# Editing a nanobody against mitochondrial glutaredoxin-related protein 5

The nanobody covers a patch of mitochondrial glutaredoxin-related protein 5, from Pancrustacea, where a tryptophan-bearing loop meets a strand and neighbouring helices. Hydrophobic side chains make up much of this surface, with acidic residues alongside them.

Target sequence: MAGLIRQVFRSNFTQRLPVALAQSHRFFSAEGNAPQTFTKEVLQKLVNTNKVVVFMKGNPEAPRCGFSNAVVQILRMHGVQYDAHDVLQSDELREKIKEFSEWPTIPQVFINGEFVGGCDILLQIHQSGDLIEELKKVGIESLLLQEANETDNKKEGK

Starting nanobody (VHH, 121 residues): QVQLQESGGGLVQPGGSLRLSCAASGFTFRKADMSWVRQAPGEGREWVSSIGGRFNITWYADSVKGRFTIARDNVKNTLYLLMDSLKSDDTAVYYCAKGGGGSDLGVFRYWGQGTQVTVSS

A model of the two together, with the target as the first chain:
Amino acid sequence: MAGLIRQVFRSNFTQRLPVALAQSHRFFSAEGNAPQTFTKEVLQKLVNTNKVVVFMKGNPEAPRCGFSNAVVQILRMHGVQYDAHDVLQSDELREKIKEFSEWPTIPQVFINGEFVGGCDILLQIHQSGDLIEELKKVGIESLLLQEANETDNKKEGK
Amino acid sequence: QVQLQESGGGLVQPGGSLRLSCAASGFTFRKADMSWVRQAPGEGREWVSSIGGRFNITWYADSVKGRFTIARDNVKNTLYLLMDSLKSDDTAVYYCAKGGGGSDLGVFRYWGQGTQVTVSS
């Protein structure tokens, strides 16, 4: 199942839109219908558009695999706003982002334009507390840190 | 330019141990995920193990888990594979590759020339 999850979901999502539009509609210029090629330069710009950028199966409201869902839940716990790109909308994006990161699986998480890891790495740094430090480096204060500070303030306030 | 050079292969008896090294240059080693991949005679390439660059996280193929240990020295820019309890099935050319782990070898752009490991009775 895990090794086959990415194959099972890909075909179902291209049915709703023309193949070219479904594969690249999020990046179209004013011309609307031109397919977008995911060169290294395009992907570099894409991962630099926000402090946190995620490539996943599905979207944050409807993840299409358990690994992508786990990343969404971790980032939600930390209160992180991020750009999400659904690789099931474009086979080219799915292949090219793996080449770009030199990482063979989806999801993929980028912080400040640099590849951090997939589901396994994000989970481990979440559990160790290293994710809080990575987010702090880009000016994001984790909700988990805010909750800890609020607890300390209540103790001192008495 | 990226350069990877493996060493440490050789002939070893079943149950024996061997340490492979991969000297790396031409990139920021400490930031890169690194992998070992092997190719047995007449077979395709098989991913063996990976180690992350930013965090102390390792991955292993099921066939080597518990017997092989991947490690890195970011001062010497060197990747290691410590192989214990070697079996005849482990006979292969072992390659160092730049990139992170999993069975999809198409993501690896940079490879070493390989070092031969032979496990024979």
């Amino acid at each position: 199942m895990a090794g086959l999850i990415r194959q099972v979901f890909r075909s179902n999502f291209t049915q709703r839109l023309p193949v070219a539009l479904a594969q690249s509609h999020r990046f179209f210029s004013a011309e609307g219908n031109a397919p977008q090629t995911f060169t290294k330069e395009v992907l570099q710009k894409l991962v630099n558009t926000n402090k946190v950028v995620v490539f996943m199966k599905g979207n944050p409201e409807a993840p299409r695999c358990g690994f992508s869902n786990a990343v969404v839940q971790i980032l939600r716990m930390h209160g992180v706003q991020y750009d999400a790109h659904d690789v099931l909308q474009s086979d080219e994006l799915r292949e090219k982002i793996k080449e770009f990161s030199e990482w063979p699986t989806i999801p993929q998480v980028f912080i400040n334009g640099e590849f951090v890891g997939g589901c396994d790495i994000l989970l481990q740094i979440h559990q160790s507390g290293d994710l809080i430090e990575e987010l702090k480096k880009v000016g994001i204060e984790s909700l988990l840190l805010q909750e800890a500070n609020e607890t300390d303030n209540k103790k001192e306030g008495k | 330019q990226v350069q990877l050079q493996e060493s440490g292969g050789g002939l070893v008896q079943p149950g024996g141990s061997l340490r492979l090294s991969c000297a790396a240059s031409g990139f920021t080693f400490r930031k890169a995920d690194m992998s070992w991949v092997r190719q047995a005679p007449g077979e395709g390439r098989e991913w063996v193990s990976s180690i992350g660059g930013r965090f102390n996280i390792t991955w292993y193929a099921d066939s080597v888990k518990g017997r092989f240990t991947i490690a890195r020295d970011n001062v010497k820019n060197t990747l290691y594979l410590l192989m214990d309890s070697l079996k005849s099935d482990d006979t292969a050319v072992y390659y160092c590759a730049k990139g992170g782990g999993g069975s999809d070898l198409g993501v690896f752009r940079y490879w070493g020339q390989g070092t031969q490991v032979t496990v024979s009775s």

All structures and outcomes here are computed predictions, and none has been confirmed by experiment. Numbering is sequential along each chain and follows no antibody scheme. Each candidate is made from the incumbent, the best design so far, and compared with it.

## 1. R54L+Y110F

Arg54 in the binder's CDR2 forms salt bridges with target Glu114 and Glu134, while Tyr110 in CDR3 only grazes target Glu102. The pair of edits is predicted to weaken binding greatly and is dropped.

The model finds no reliable placement for this candidate. Leucine cannot pair with either carboxylate, which is the likelier cause, though the edits are not separated.

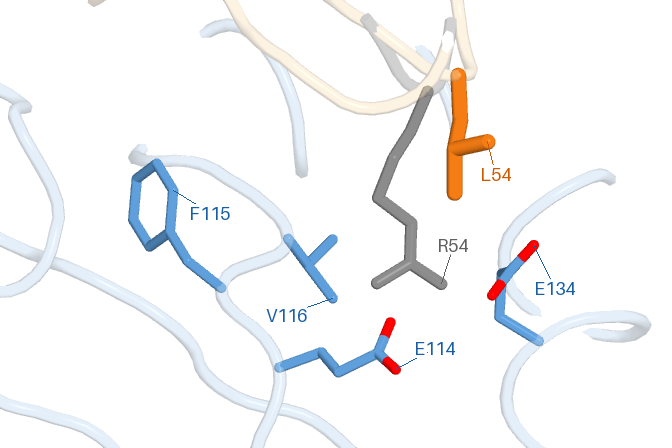
R54L overlaid on the earlier pose, with the old side chain gray, the new one orange, and target Glu114, Phe115, Val116 and Glu134 blue. Throughout, dashed lines are the polar contacts of just the one model drawn; only those that persist from model to model count as bonds in the text.

## 2. W59L+D104W

Trp59 in CDR2 rests against target Trp103 and Ile121, and Asp104 in CDR3 against target Pro104. This candidate is a far poorer predicted binder, so the starting design stays.

No dependable pose emerges. Losing a broad aromatic face, adding bulk beside the proline, or both could be responsible.

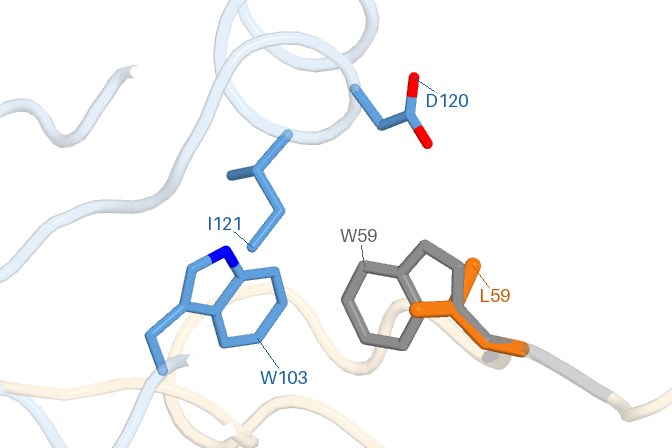
W59L overlaid on the earlier pose, near target Trp103, Asp120 and Ile121.

## 3. V107I

Val107 in CDR3 touches target Lys98, Glu102 and Pro104. Predicted binding is stronger with isoleucine, and the edit is carried forward.

Ile107 keeps the Glu102 and Pro104 contacts but not the one with target Lys98. The binder's own Lys98 now lies against Glu102 as well as pairing with its charge. The extra carbon may help CDR3 settle against the target loop.

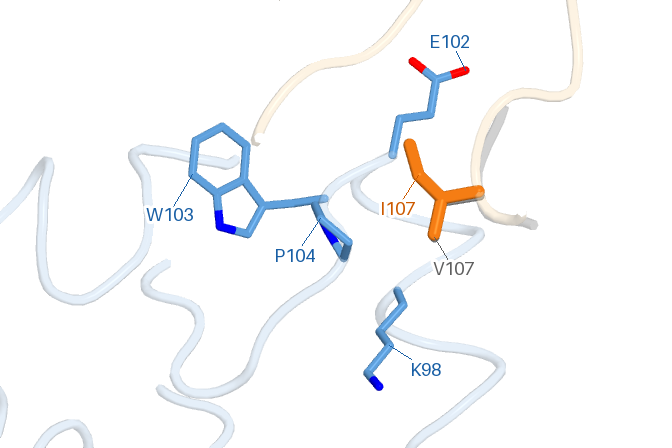
V107I with target Lys98, Glu102, Trp103 and Pro104.

## 4. D33F

Asp33 in CDR1 lies against target Trp103. The modelled interface improves, and Phe33 joins Ile107 in the incumbent.

The ring retains Trp103 and also reaches target Phe115 and Ile121. These hydrophobic neighbours probably suit it better than a carboxylate, which is costly to remove from water.

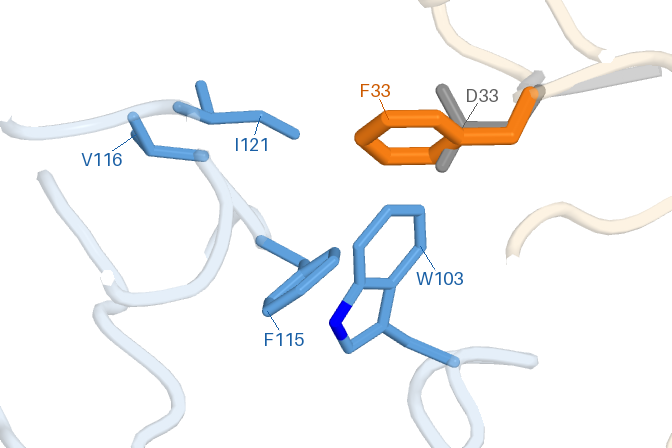
D33F with target Trp103, Phe115, Val116 and Ile121.

## 5. G52F

Gly52 in CDR2 has no consistent contact with the target. With phenylalanine there, the nanobody is less likely to bind, by the model, and the incumbent stands.

Phe52 reaches only target Ile121, and binder Asp104 loses touch with target Pro104. Since binder Phe33 already contacts Ile121, the two rings may compete for space.

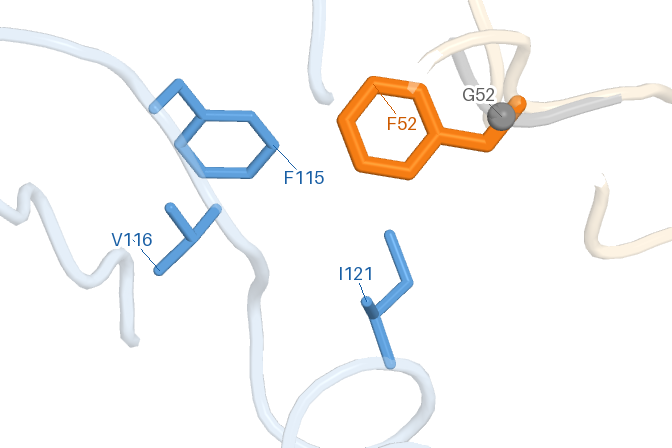
G52F with target Phe115, Val116 and Ile121.

## 6. G100Y

Gly100 in CDR3 shares a main-chain hydrogen bond with target Glu102. The modelled interface deteriorates sharply, and glycine is retained.

Tyr100 leans on target Trp103 and Pro104, but the hydrogen bond is gone. Glycine probably permits a close backbone approach worth more than the added packing.

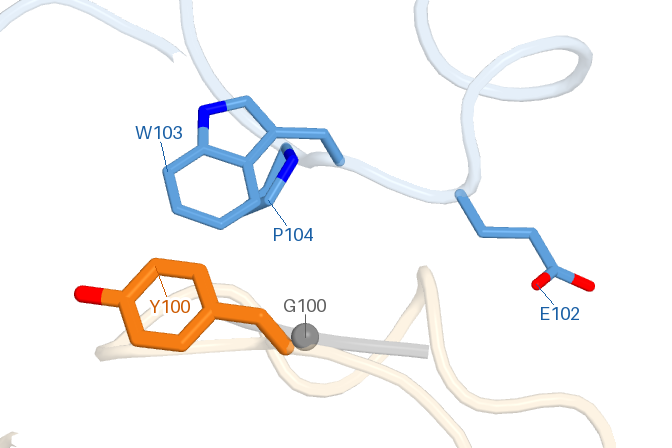
G100Y with target Glu102, Trp103 and Pro104.

## 7. F33T+G52F

Binder Phe33 touches target Trp103, Phe115 and Ile121, while binder Gly52 has no regular partner. Together the edits are predicted to strengthen binding, and the incumbent now carries Thr33, Phe52 and Ile107.

Thr33 keeps only Trp103, whereas Phe52 spreads across target Trp103, Phe115, Val116, Gly117 and Ile121. Binder Arg54 gains contact with Val116, although binder Trp59 loses a hydrogen bond to target Asp120. This design differs from candidate 5 only at position 33, which suggests that the smaller threonine makes room for Phe52 to seat on the strand.

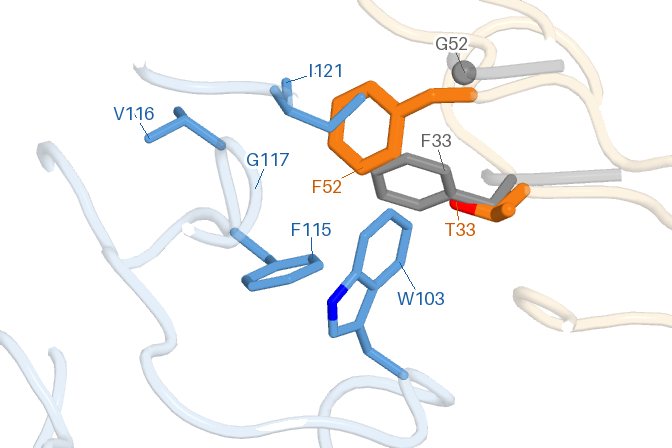
F33T+G52F with target Trp103, Phe115, Val116, Gly117 and Ile121.

## 8. K98E

The binder's Lys98, in CDR3, lies along target Glu102 and forms a salt bridge with it. Predicted binding is much weaker after the charge reversal, which is discarded.

The model cannot place the nanobody with confidence. Repulsion between two carboxylates plausibly replaces the former attraction.

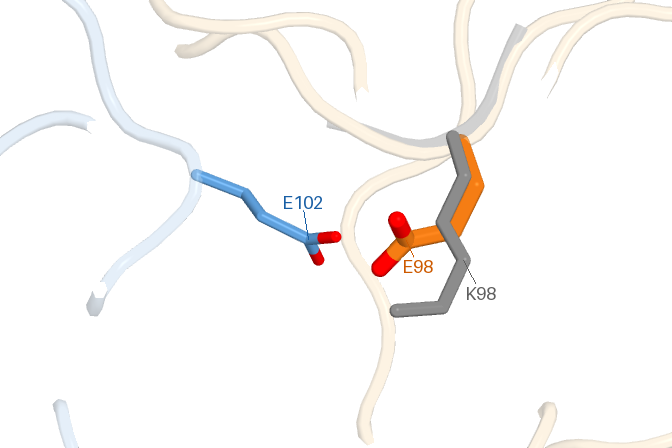
K98E overlaid on the earlier pose, beside target Glu102.

## 9. W59N

In the incumbent, Trp59 sits against target Trp103. Asparagine makes a much poorer predicted binder and is not kept.

Asn59 finds no lasting contact, and binder Arg54 comes away from target Val116. A short polar side chain probably cannot span the gap that the indole fills.

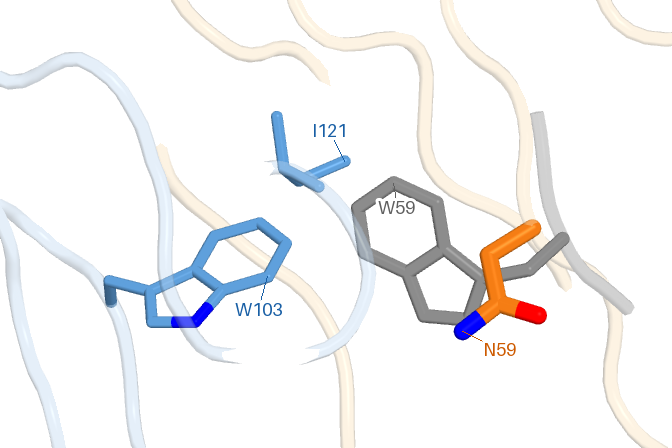
W59N with target Trp103 and Ile121.

## 10. W59N+I107V

Binder Trp59 contacts target Trp103, and binder Ile107 contacts target Glu102 and Pro104. By the model, this candidate is far less likely to bind, and neither edit is adopted.

Val107 holds both of isoleucine's partners, but Asn59 again has none. Binder Thr33 loses Trp103, and binder Arg54 loses target Val116. Given candidate 9, W59N is probably enough to explain the decline.

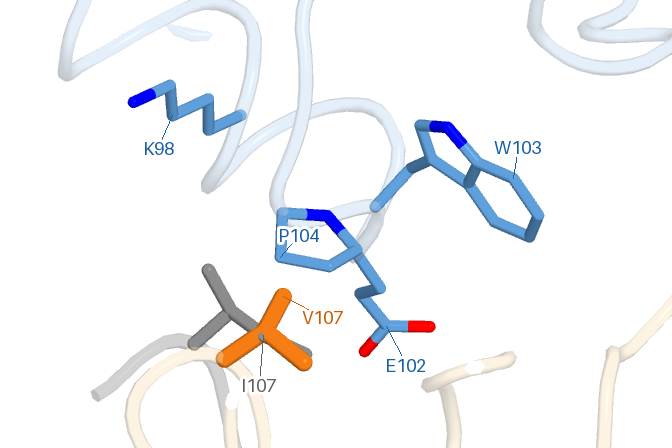
I107V with target Lys98, Glu102, Trp103 and Pro104.

## 11. R54N

Binder Arg54 bridges target Glu114 and Glu134 and rests on Val116. The edit is predicted to weaken binding substantially, so arginine stays.

Asn54 makes no persistent contact, and neighbouring Phe55 loses target Ile121. This single edit supports the reading of candidate 1: the position appears to need arginine's reach and positive charge, which neither leucine nor asparagine supplies.

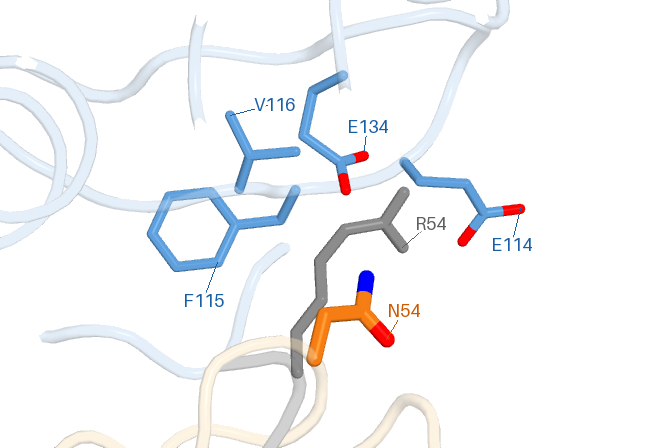
R54N with target Glu114, Phe115, Val116 and Glu134.

## 12. F55E

Phe55 in CDR2 nestles among target Val116, Ile121, Ile125, Asp130 and Glu134. With glutamate, predicted binding is far weaker, and the incumbent is unchanged.

There is no trustworthy pose to inspect. Glutamate would give up hydrophobic packing and bring a negative charge near two acidic residues, both likely penalties.

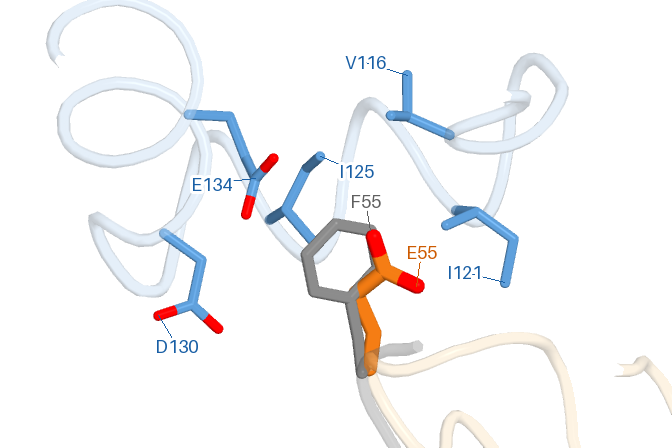
F55E overlaid on the earlier pose, among target Val116, Ile121, Ile125, Asp130 and Glu134.

## 13. G99Q+Y110N

Gly99 and Tyr110, both in CDR3, only brush target Glu102. The modelled interface deteriorates markedly, and both edits are set aside.

Gln99 hydrogen-bonds to the Glu102 backbone and touches target Pro104, while Asn110 has no stable partner. The nanobody shifts, bringing its Trp59 onto target Ile5 and giving its Ser103 a backbone hydrogen bond to target Glu95. Binder Thr33 and Trp59 both leave target Trp103, and binder Phe52 leaves target Gly117. The new contacts apparently fail to make up for the disturbed hydrophobic centre, though neither edit can be singled out.

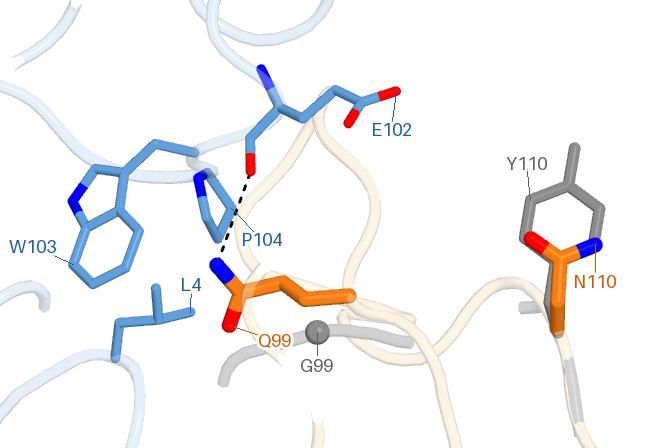
G99Q+Y110N with the old binder overlaid on the new pose, near target Leu4, Glu102, Trp103 and Pro104.

## 14. F55M+K98R

Binder Phe55 contacts target Val116, Ile121, Ile125, Asp130 and Glu134, and binder Lys98 both lies against and pairs with target Glu102. The result is a far poorer predicted binder, and the incumbent holds.

Met55 touches only Ile125. Arg98 preserves the salt bridge without lysine's packing. Binder Ile107 gains target Trp103, while binder Arg54 loses target Val116. Although the edits conserve hydrophobicity and charge, shape seems to matter too. The missing ring is the likelier cost, but that is not isolated here.

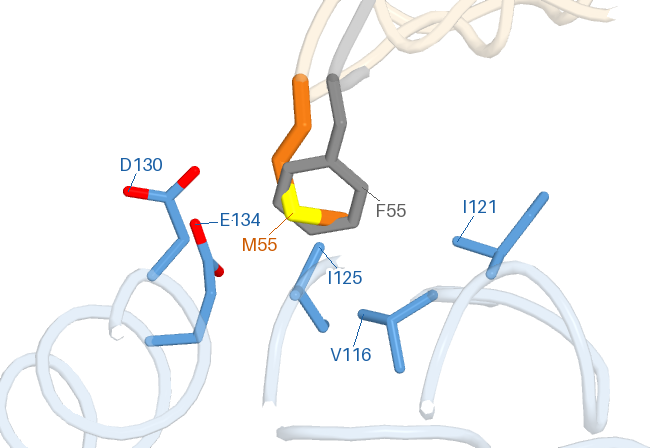
F55M with target Val116, Ile121, Ile125, Asp130 and Glu134.

## 15. F52N+I107V

Binder Phe52 covers target Trp103, Phe115, Val116, Gly117 and Ile121, while binder Ile107 meets target Glu102 and Pro104. Predicted binding is much weaker, and the pair is dropped.

Asn52 retains only Ile121, whereas Val107 keeps both partners. Binder Arg109 gains a salt bridge with target Glu99, and binder Arg54 loses Val116. Uncovering the hydrophobic patch probably dominates, though candidate 3 suggests that returning to valine also costs something.

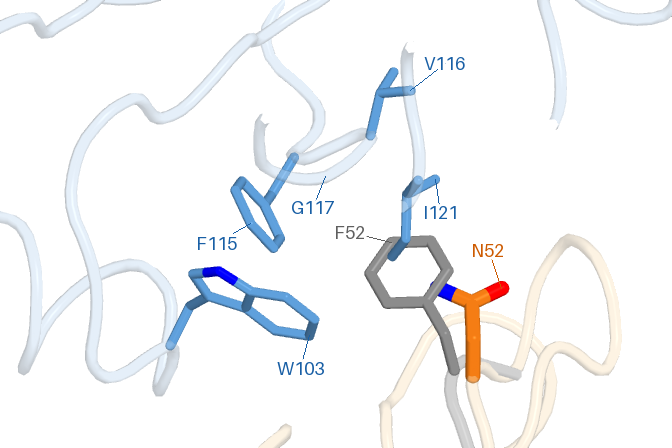
F52N with target Trp103, Phe115, Val116, Gly117 and Ile121.

## The final design and what the target wants

The best design is candidate 7, which differs from the start by D33T+G52F+V107I. It is a far better predicted binder than the starting nanobody, and its interface is modelled with confidence.

Final sequence: QVQLQESGGGLVQPGGSLRLSCAASGFTFRKATMSWVRQAPGEGREWVSSIFGRFNITWYADSVKGRFTIARDNVKNTLYLLMDSLKSDDTAVYYCAKGGGGSDLGIFRYWGQGTQVTVSS

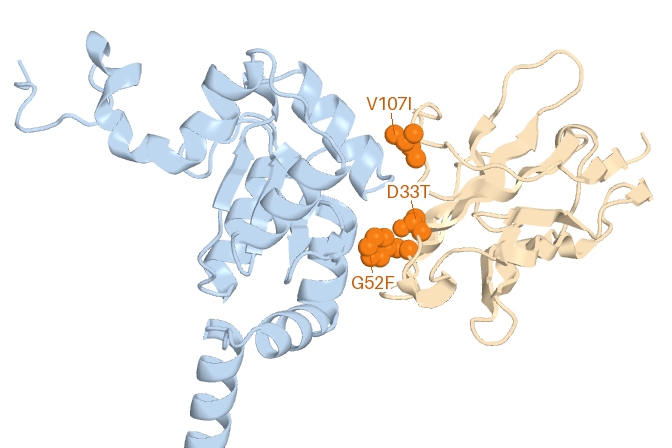
The whole final complex, with the target pale blue, the binder pale orange and the side chains changed by D33T+G52F+V107I as orange spheres.

The predictions favor an aromatic CDR2 over the target's hydrophobic centre. Binder Phe52 covers the strand from Phe115 to Gly117, binder Phe55 sits by Val116, Ile121 and Ile125, and binder Trp59 meets Trp103. Binder Ile57, never edited, adds contacts with target Ile121 and Gln124. One ring between binder positions 33 and 52 fares better than two, and the best arrangement tried is Phe52 with a small Thr33.

Around that centre, the predictions favor positive side chains facing the target's glutamates: binder Arg54 with Glu114 and Glu134, and binder Lys98 with Glu102. Binder Lys31 also pairs with Glu114, though its contribution is untested. Against the target loop, they favor glycine at binder position 100 for its backbone hydrogen bond, and isoleucine over valine at 107.

By the model, the binder changes to avoid are acidic residues at 55 or 98, shorter neutral residues at 54, small polar replacements for the rings at 52 and 59, and bulk at 100. Added contacts are a poor guide to predicted binding when they displace those the interface already relies on.